# Substitutions in a minibinder against a DUF1795 protein

The target is a DUF1795 domain-containing protein from Spirochaetia.

Target sequence: MKSFYYSLSSVLAVALALTLVGNCNKAPGTLVEREDHGFRAVFPGPVAERQQSVKTDSGEMNAVHFLHVRFEEQYELSINSLPDSLATKNQSDAVQSTTEHMIRRYRGAVESDRVIRSGGVEGRDITVRTGGGGLIRTKLFQKEGKLYIVTARVRGGEETEARAHRFVNSMELL

Starting minibinder: DERQPVYVNYILFLSMIQGSGITDFEEVLKLFLKYYNKKTGKKYEIKDFSDKELEIFRFLKEENLQ

Predicted starting complex, target first:
């Protein structure tokens, strides 16, 4: 049996940020351009892809994950196909629910939370500063019944934070 | 990089055990490697990972498992 049962809120647990544009030096990256998944993004290194099926109270939910990890840095883009009941009922509920979960989890550590747009799609852009010099930057979008979550979770100084912002800023819906 | 597939599966494994009560780092990693080896045919043991890589597993657990 390859599937576990989860509540929708448990599956949507995530983290994040906002950036100021700085164009000092573009590091080489790994372009991931996936028309079949409706996005492109530039990861700061090699990317692994995995799919996961999860049964929820509202039906089966599928997720696709794209990940790059290095010491104290996690870069992830996930695409979560919403159950049909949620996909047709309210197109923005998953973004709002995920945002509320993050704000509840991190409370006063949330540095910024703003509404954004990508390709005419409204989303959220959230920055969290965690203890110990941590930074979480996340963008959330809902498009065509899918919840897109692009997140960088990093610890380190200014250069590492810039890398996190570059990754999240590189994400485009196609 | 051979390690990225291991890390992505580890994060998904952490999601699978969310709420199980299993949170000890060494126990989680041993369970994961048993799961991953069975799934992939690999034969990883904890000793196959450098101290830096073990700290990566610890960081990922701290960030992704409650």
């Amino acid at each position: 049996m390859k599937s576990f049962y989860y509540s929708l809120s448990s599956v949507l647990a995530v983290a994040l940020a906002l950036t100021l544009v700085g164009n000092c030096n573009k590091a080489p990256g790994t372009l991931v351009e996936r028309e079949d998944h409706g996005f492109r993004a530039v990861f700061p290194g090699p990317v692994a892809e995995r799919q996961q099926s999860v049964k929820t109270d509202s039906g089966e939910m599928n997720a696709v994950h794209f990940l790059h990890v290095r010491f104290e840095e996690q870069y992830e883009l996930s695409i979560n196909s919403l159950p049909d009941s949620l996909a047709t009922k309210n197109q923005s509920d998953a973004v709002q629910s995920t945002t509320e979960h993050m704000i509840r989890r991190y409370r006063g550590a949330v540095e910024s939370d703003r509404v954004i747009r990508s390709g005419g799609v409204e989303g959220r852009d959230i920055t969290v500063r965690t203890g110990g010099g941590g930074l979480i930057r996340t963008k959330l979008f809902q498009k065509e019944g899918k919840l897109y979550i692009v997140t960088a979770r990093v610890r380190g100084g200014e250069e590492t934070e810039a890398r996190a912002h570059r990754f999240v800023n590189s994400m485009e819906l196609l | 990089d051979e390690r990225q597939p291991v890390y992505v599966n580890y994060i998904l494994f952490l999601s699978m055990i969310q709420g199980s009560g299993i949170t000890d780092f060494e126990e989680v990693l041993k369970l994961f490697l048993k799961y991953y080896n069975k799934k992939t045919g690999k034969k990883y043991e904890i000793k196959d990972f450098s101290d830096k890589e073990l700290e990566i597993f610890r960081f990922l657990k701290e960030e992704n498992l409650q």

Every structure and every change in binding described here is predicted, not measured.

## Helix 3 and the binder's tail

We begin with Glu63Ala, in the binder's helix 3. The glutamate forms salt bridges with target Arg153 and Arg155, plus a backbone hydrogen bond to Arg153. For this variant, the interface is predicted to bind far worse. No reliable bound arrangement emerges, probably because alanine leaves those arginines without a key partner. The starting design remains the parent sequence, the one we build on and compare against.

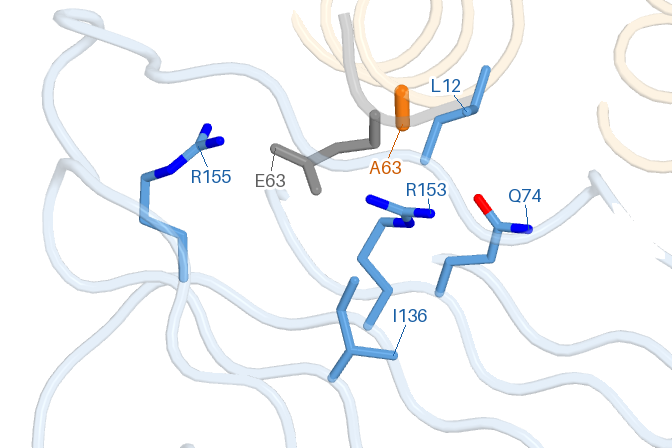
Glu63Ala near target Arg153 and Arg155, with the old side chain gray, the new one orange and target residues blue. Throughout, dashed lines are the polar contacts of just the one model drawn; the text follows the consensus of the predictions, so the two can differ.

Gln66Leu changes the binder's last residue, which rests against target Arg105. If I had to sum up the prediction, it'd be much worse. The binder's placement becomes uncertain. A polar amide may suit this charged neighbor better than a hydrocarbon, though that hardly explains so large a loss.

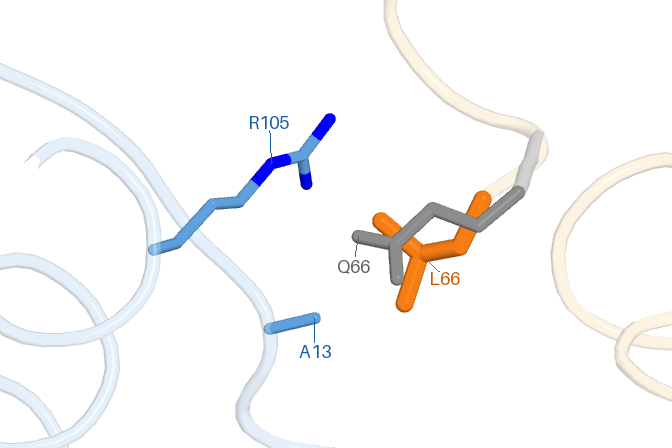
Gln66Leu beside target Arg105.

## Around target Val69, Phe71 and Arg155

Gln4Tyr takes us to helix 1, where the glutamine touches target Pro46, His68 and Val69 and hydrogen-bonds to the Val69 backbone. The forecast on the target: severe impairment. We get no dependable complex, and I suspect the bulky ring cannot reproduce that hydrogen bond.

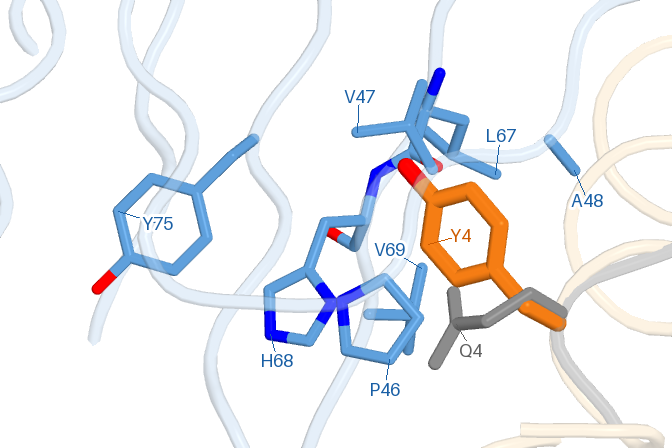
Gln4Tyr among target Pro46, His68 and Val69.

Phe59Ile replaces a helix 3 ring that lies against target Glu72, Glu73 and Arg155. Bottom line: far poorer predicted binding. The binder finds no clear seat. Isoleucine is still hydrophobic, so the missing ingredient may be the ring's broad, flat face.

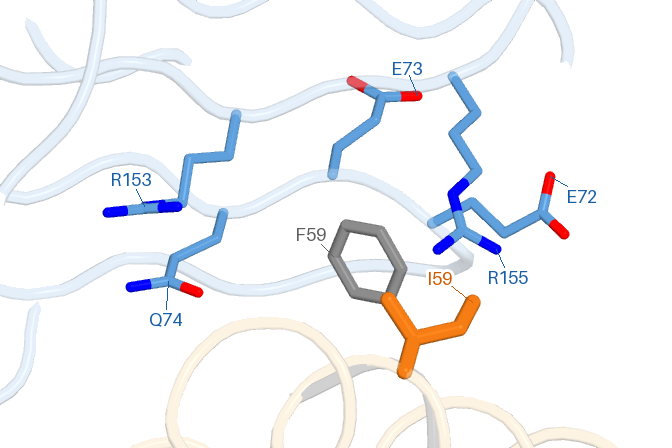
Phe59Ile near target Glu72, Glu73 and Arg155.

Next come Gln4Trp and Glu62Gln together, replacing the hydrogen-bond partner of target Val69 and an acid paired with target Arg155. This form is predicted to perform far worse than the parent sequence. With no trustworthy structure, we cannot divide the blame, although tyrosine has already suggested that large rings fit poorly at position 4.

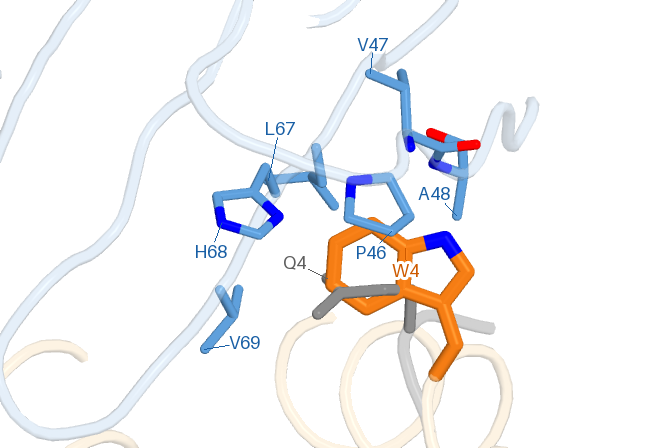
Gln4Trp among target Pro46, His68 and Val69.

Ile56Tyr comes with Glu63Val. The isoleucine touches target Arg70 and Phe71, while the glutamate bridges to Arg153 and Arg155. For this variant, the modelled interface binds much worse, and its geometry is unresolved. Losing the acid could be enough, as with alanine, so we learn little about Tyr56.

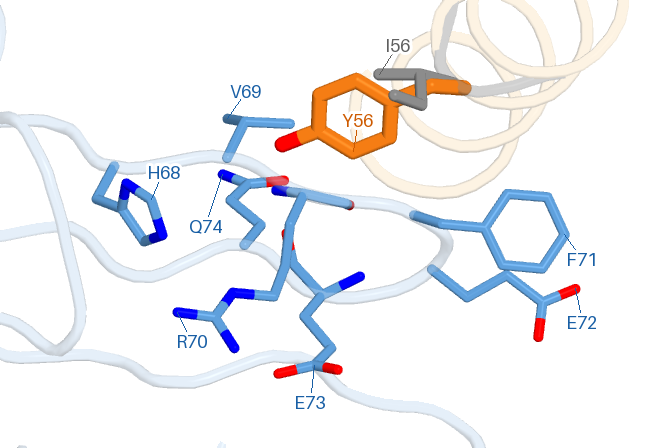
Ile56Tyr beside target Arg70 and Phe71.

## The periphery and the contact faces of both helices

Phe13Tyr and Gln18Lys alter helix 1 and the following loop, where neither original residue keeps a steady hold on the target. In a word, the prediction is better. The new residues make no lasting contact either, so contacts don't explain the gain, and neither substitution can take sole credit. Both enter the parent sequence.

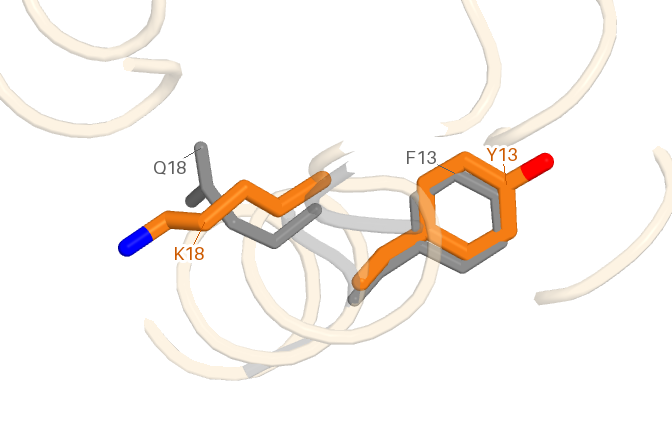
Phe13Tyr and Gln18Lys, with no target residue near enough to draw.

Leu60Ile rearranges a helix 3 side chain nestled against target Val69 and Gln74. Its computed effect on the target: major impairment. No convincing docking remains. Isoleucine has the same atoms but branches closer to the backbone, which suggests that shape matters here as well as greasiness.

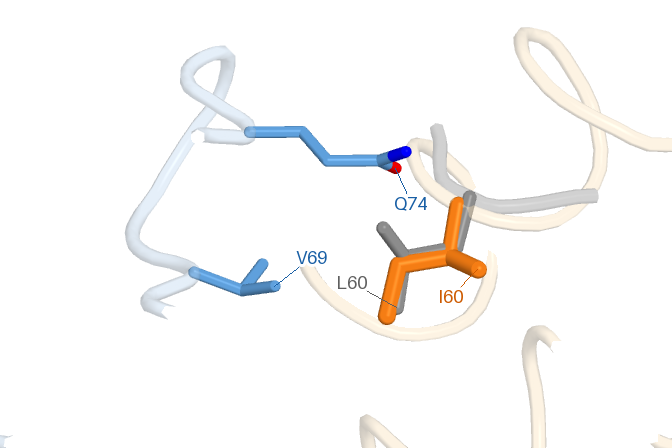
Leu60Ile against target Val69 and Gln74.

Now take Pro5Glu with Glu62Asp. The proline grazes target Ala48 and Arg50, and the glutamate pairs with Arg155. Bottom line: predicted binding is essentially unaffected. Glu5 only brushes target Ala48 and Glu49, while the shorter Asp62 loses steady contact. Either that salt bridge is dispensable or the two effects cancel. We keep neither substitution.

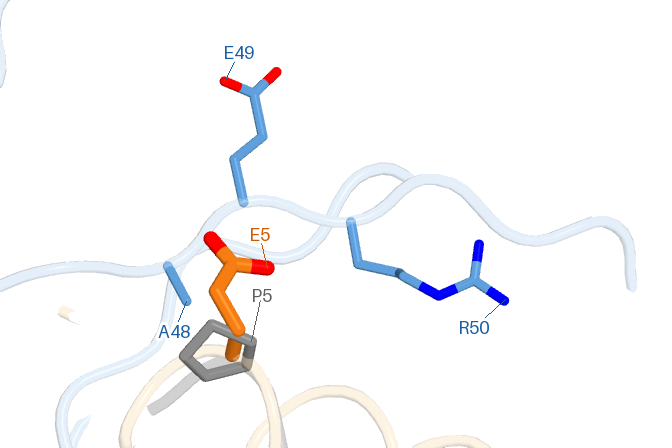
Pro5Glu near target Ala48, Glu49 and Arg50.

Glu55Ser and Phe59Arg replace a glutamate leaning on target Phe71 and the ring beside Glu72, Glu73 and Arg155. Against the target, this form is expected to perform far worse than the parent sequence. Its position cannot be pinned down. Despite the nearby target acids, arginine may be a poor stand-in for the ring, though Ser55 could contribute.

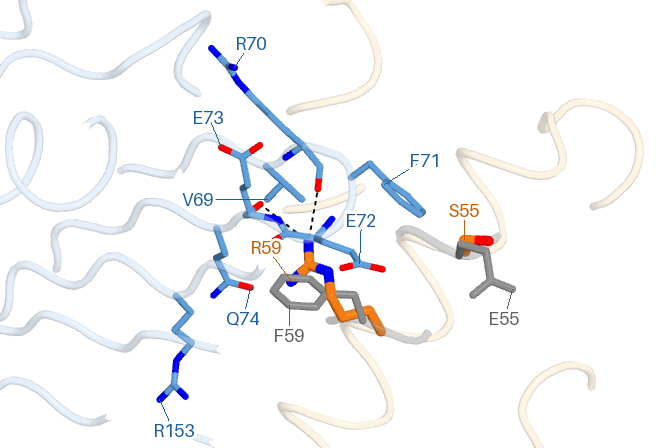
Glu55Ser and Phe59Arg near target Phe71, Glu72 and Glu73.

Val8Asp is paired with Phe59Lys. The valine sits against target Ala48, Arg50 and Leu67, and the phenylalanine against Glu72, Glu73 and Arg155. For this variant, the interface is predicted to bind far worse, with no well-defined complex. Each helix trades a hydrophobic contact for a charge, and either trade could be responsible.

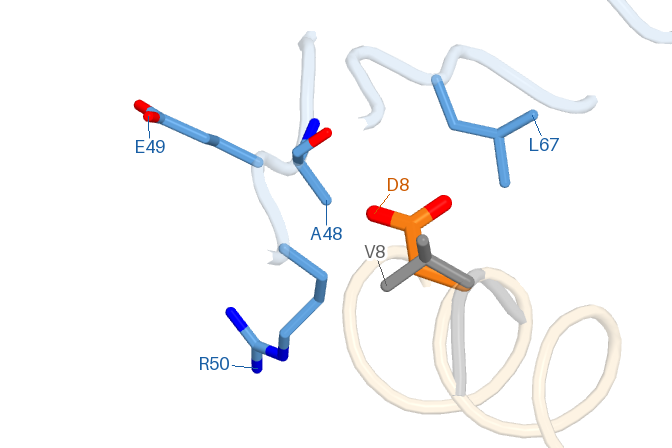
Val8Asp among target Ala48, Arg50 and Leu67.

## The Arg50 and Arg155 sides of the site

Pro5Asp, on its own, replaces the proline that skims target Ala48 and Arg50. If I had to give the prediction one word, it'd be better. Asp5 forms a salt bridge with Arg50, and binder Leu12 gains a backbone hydrogen bond to target Gln52. Meanwhile, binder Gln4, Ile11 and Ile56 slip away from target Pro46, Leu67 and Arg70, respectively.

The new bridge plausibly outweighs those losses. Glutamate here did not form it, so length seems to matter along with charge. Asp5 joins the parent sequence.

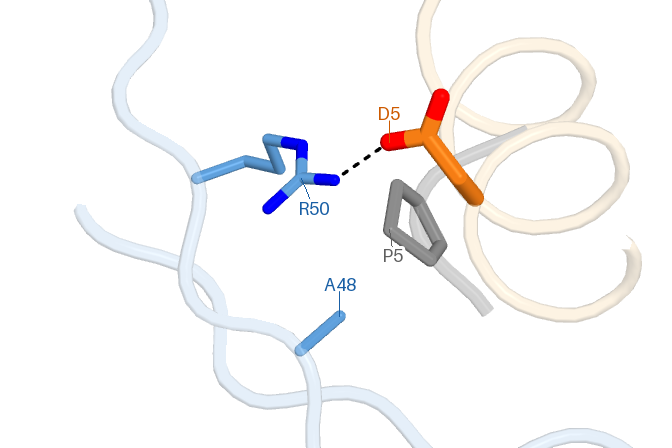
Pro5Asp beside target Ala48 and Arg50.

Phe59Met again changes the ring lying on target Glu72, Glu73 and Arg155. The prediction on the target: heavy impairment. No credible bound structure appears. Even a long, flexible hydrophobic chain seems unable to replace the flat surface.

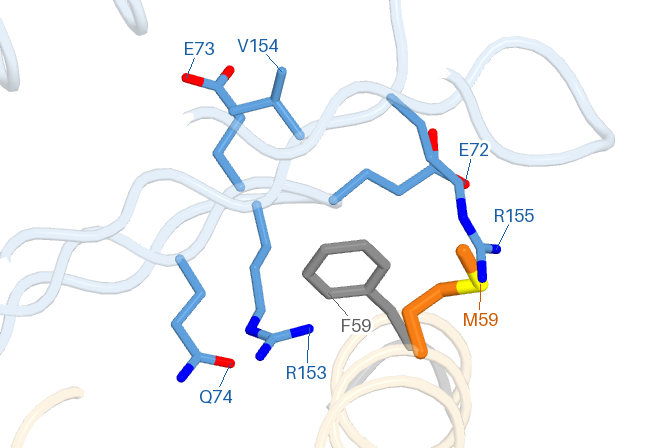
Phe59Met near target Glu72, Glu73 and Arg155.

Val8Asp returns, this time with Asn9Trp. In the current parent sequence, the valine touches target Ala48 and Leu67, and the asparagine just reaches Arg50. Bottom line: much poorer computed binding.

Asp8 keeps the valine's neighbors, adds a salt bridge and a backbone hydrogen bond with target Arg50, and hydrogen-bonds to His65. Trp9 finds no steady partner. However, binder Asp5 loses its bridge to Arg50, and binder Leu12 loses its Gln52 hydrogen bond and its contact with His65. Asp8 may compete for the arginine while placing charge on a hydrophobic patch, but tryptophan's share is unknown.

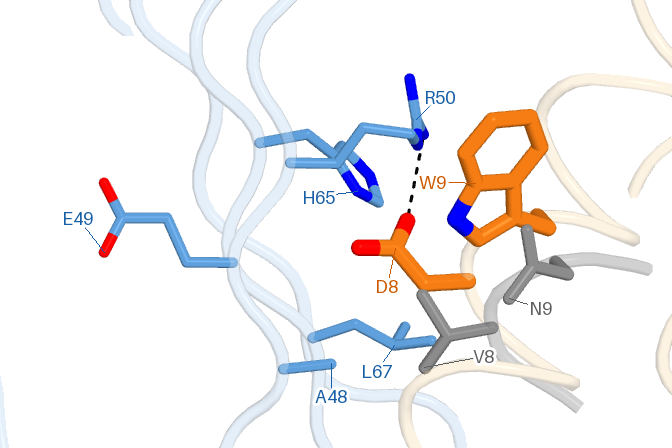
Val8Asp and Asn9Trp near target Arg50, His65 and Leu67.

Asn9Asp changes only that asparagine at the fringe of target Arg50. This form is predicted to perform far better than the parent sequence. Asp9 makes a salt bridge with the arginine, even as binder Lys18 comes near the like charge of target Arg105. Swapping amide for carboxylate adds charge with almost no change in shape, and Asp9 sits one helical turn from Asp5, so both can engage Arg50. We carry it forward.

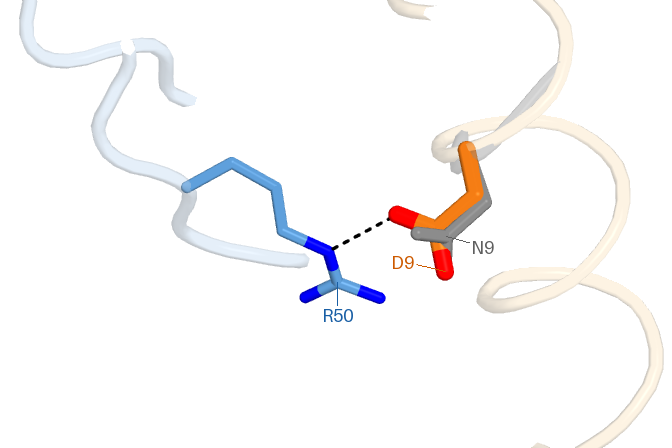
Asn9Asp beside target Arg50.

## Along the target strand from Val69 to Glu76

Ser15Arg and Glu55Lys replace residues in glancing contact with target Gln52 and Phe71, respectively. For this variant, the modelled interface binds better. Arg15 reaches target Glu76 to form a salt bridge, and Lys55 settles against Phe71. Long basic side chains plausibly suit both an acid and an aromatic face, though we cannot separate their contributions. Both go into the parent sequence.

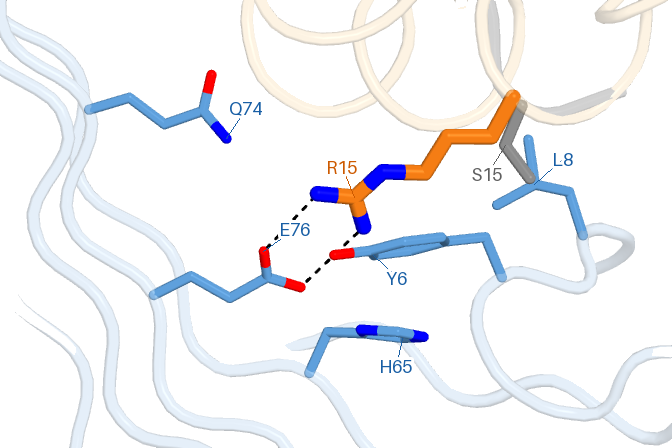
Ser15Arg near target His65, Gln74 and Glu76.

Tyr7Glu and Leu14Asn are both in helix 1. The tyrosine covers target Val69, while the leucine has no regular target partner. Summed up in a word, the prediction is worse. Glu7 still touches Val69, and Asn14 stays unengaged. Over in helix 3, Phe59 gains contact and a backbone hydrogen bond with target Arg153, but Glu63 loses its salt bridges and Asn64 its hydrogen bond to target Gln74. Removing hydrophobic side chains may disturb how the helices sit together.

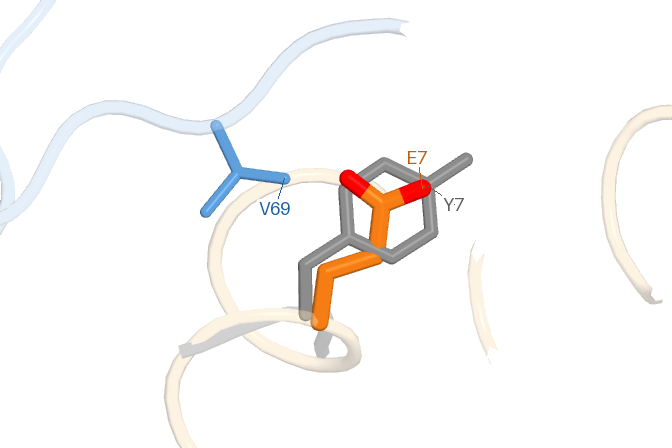
Tyr7Glu against target Val69.

Phe59Ala cuts the ring against target Glu72, Glu73 and Arg155 down to a methyl group. Its predicted effect on the target: severe impairment. The binder shifts, and Ala59 touches target Phe71 instead. Binder Val8 leaves target Arg50, Lys52 leaves Phe71, and Glu62 loses its bridge to Arg155. The ring apparently helps position the whole binder.

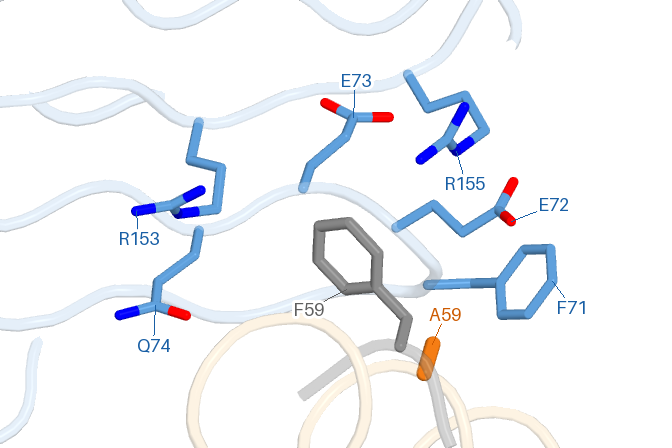
Phe59Ala near target Phe71, Glu72, Glu73 and Arg155.

## What this target wants

The best design carries Pro5Asp, Asn9Asp, Phe13Tyr, Ser15Arg, Gln18Lys and Glu55Lys. It is predicted to bind far better than the starting design, with a confidently modelled interface.

Final sequence: DERQDVYVDYILYLRMIKGSGITDFEEVLKLFLKYYNKKTGKKYEIKDFSDKELKIFRFLKEENLQ

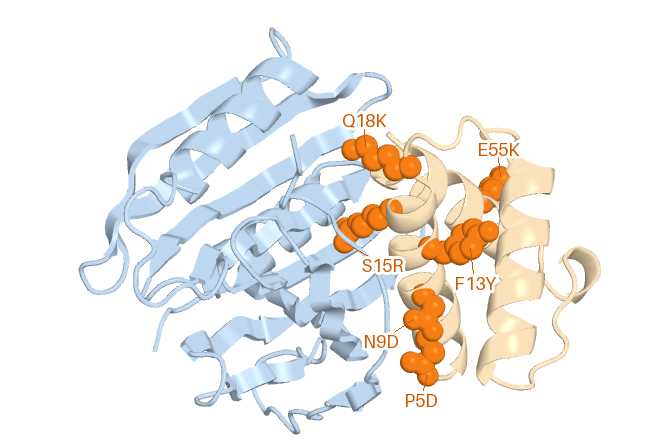
The final complex, with the target pale blue, the binder pale orange and the substituted side chains as orange spheres.

On the binder's helix 1, the predictions favor short acids at positions 5 and 9 facing target Arg50, with hydrophobic Val8 between them against Ala48 and Leu67. They also favor keeping Gln4 for the target's Val69 backbone and Tyr7 against that same residue. Arg15, paired with target Glu76, and Lys55, on target Phe71, are supported only as a pair, as are the peripheral Tyr13 and Lys18.

On helix 3 and the tail, they favor the flat ring of Phe59 beside target Glu72, Glu73 and Arg155, the shape of Leu60 against Val69 and Gln74, an acid at position 63 for Arg153 and Arg155, and polar Gln66 by Arg105.

They argue against large rings at position 4, non-aromatic residues at 59, isoleucine at 60, loss of the charge at 63 and leucine at 66. An acid at position 8 also looks risky, though it was never tried alone. Overall, the predictions favor preserving the close-fitting contacts and adding complementary charge where the binder only skims the target.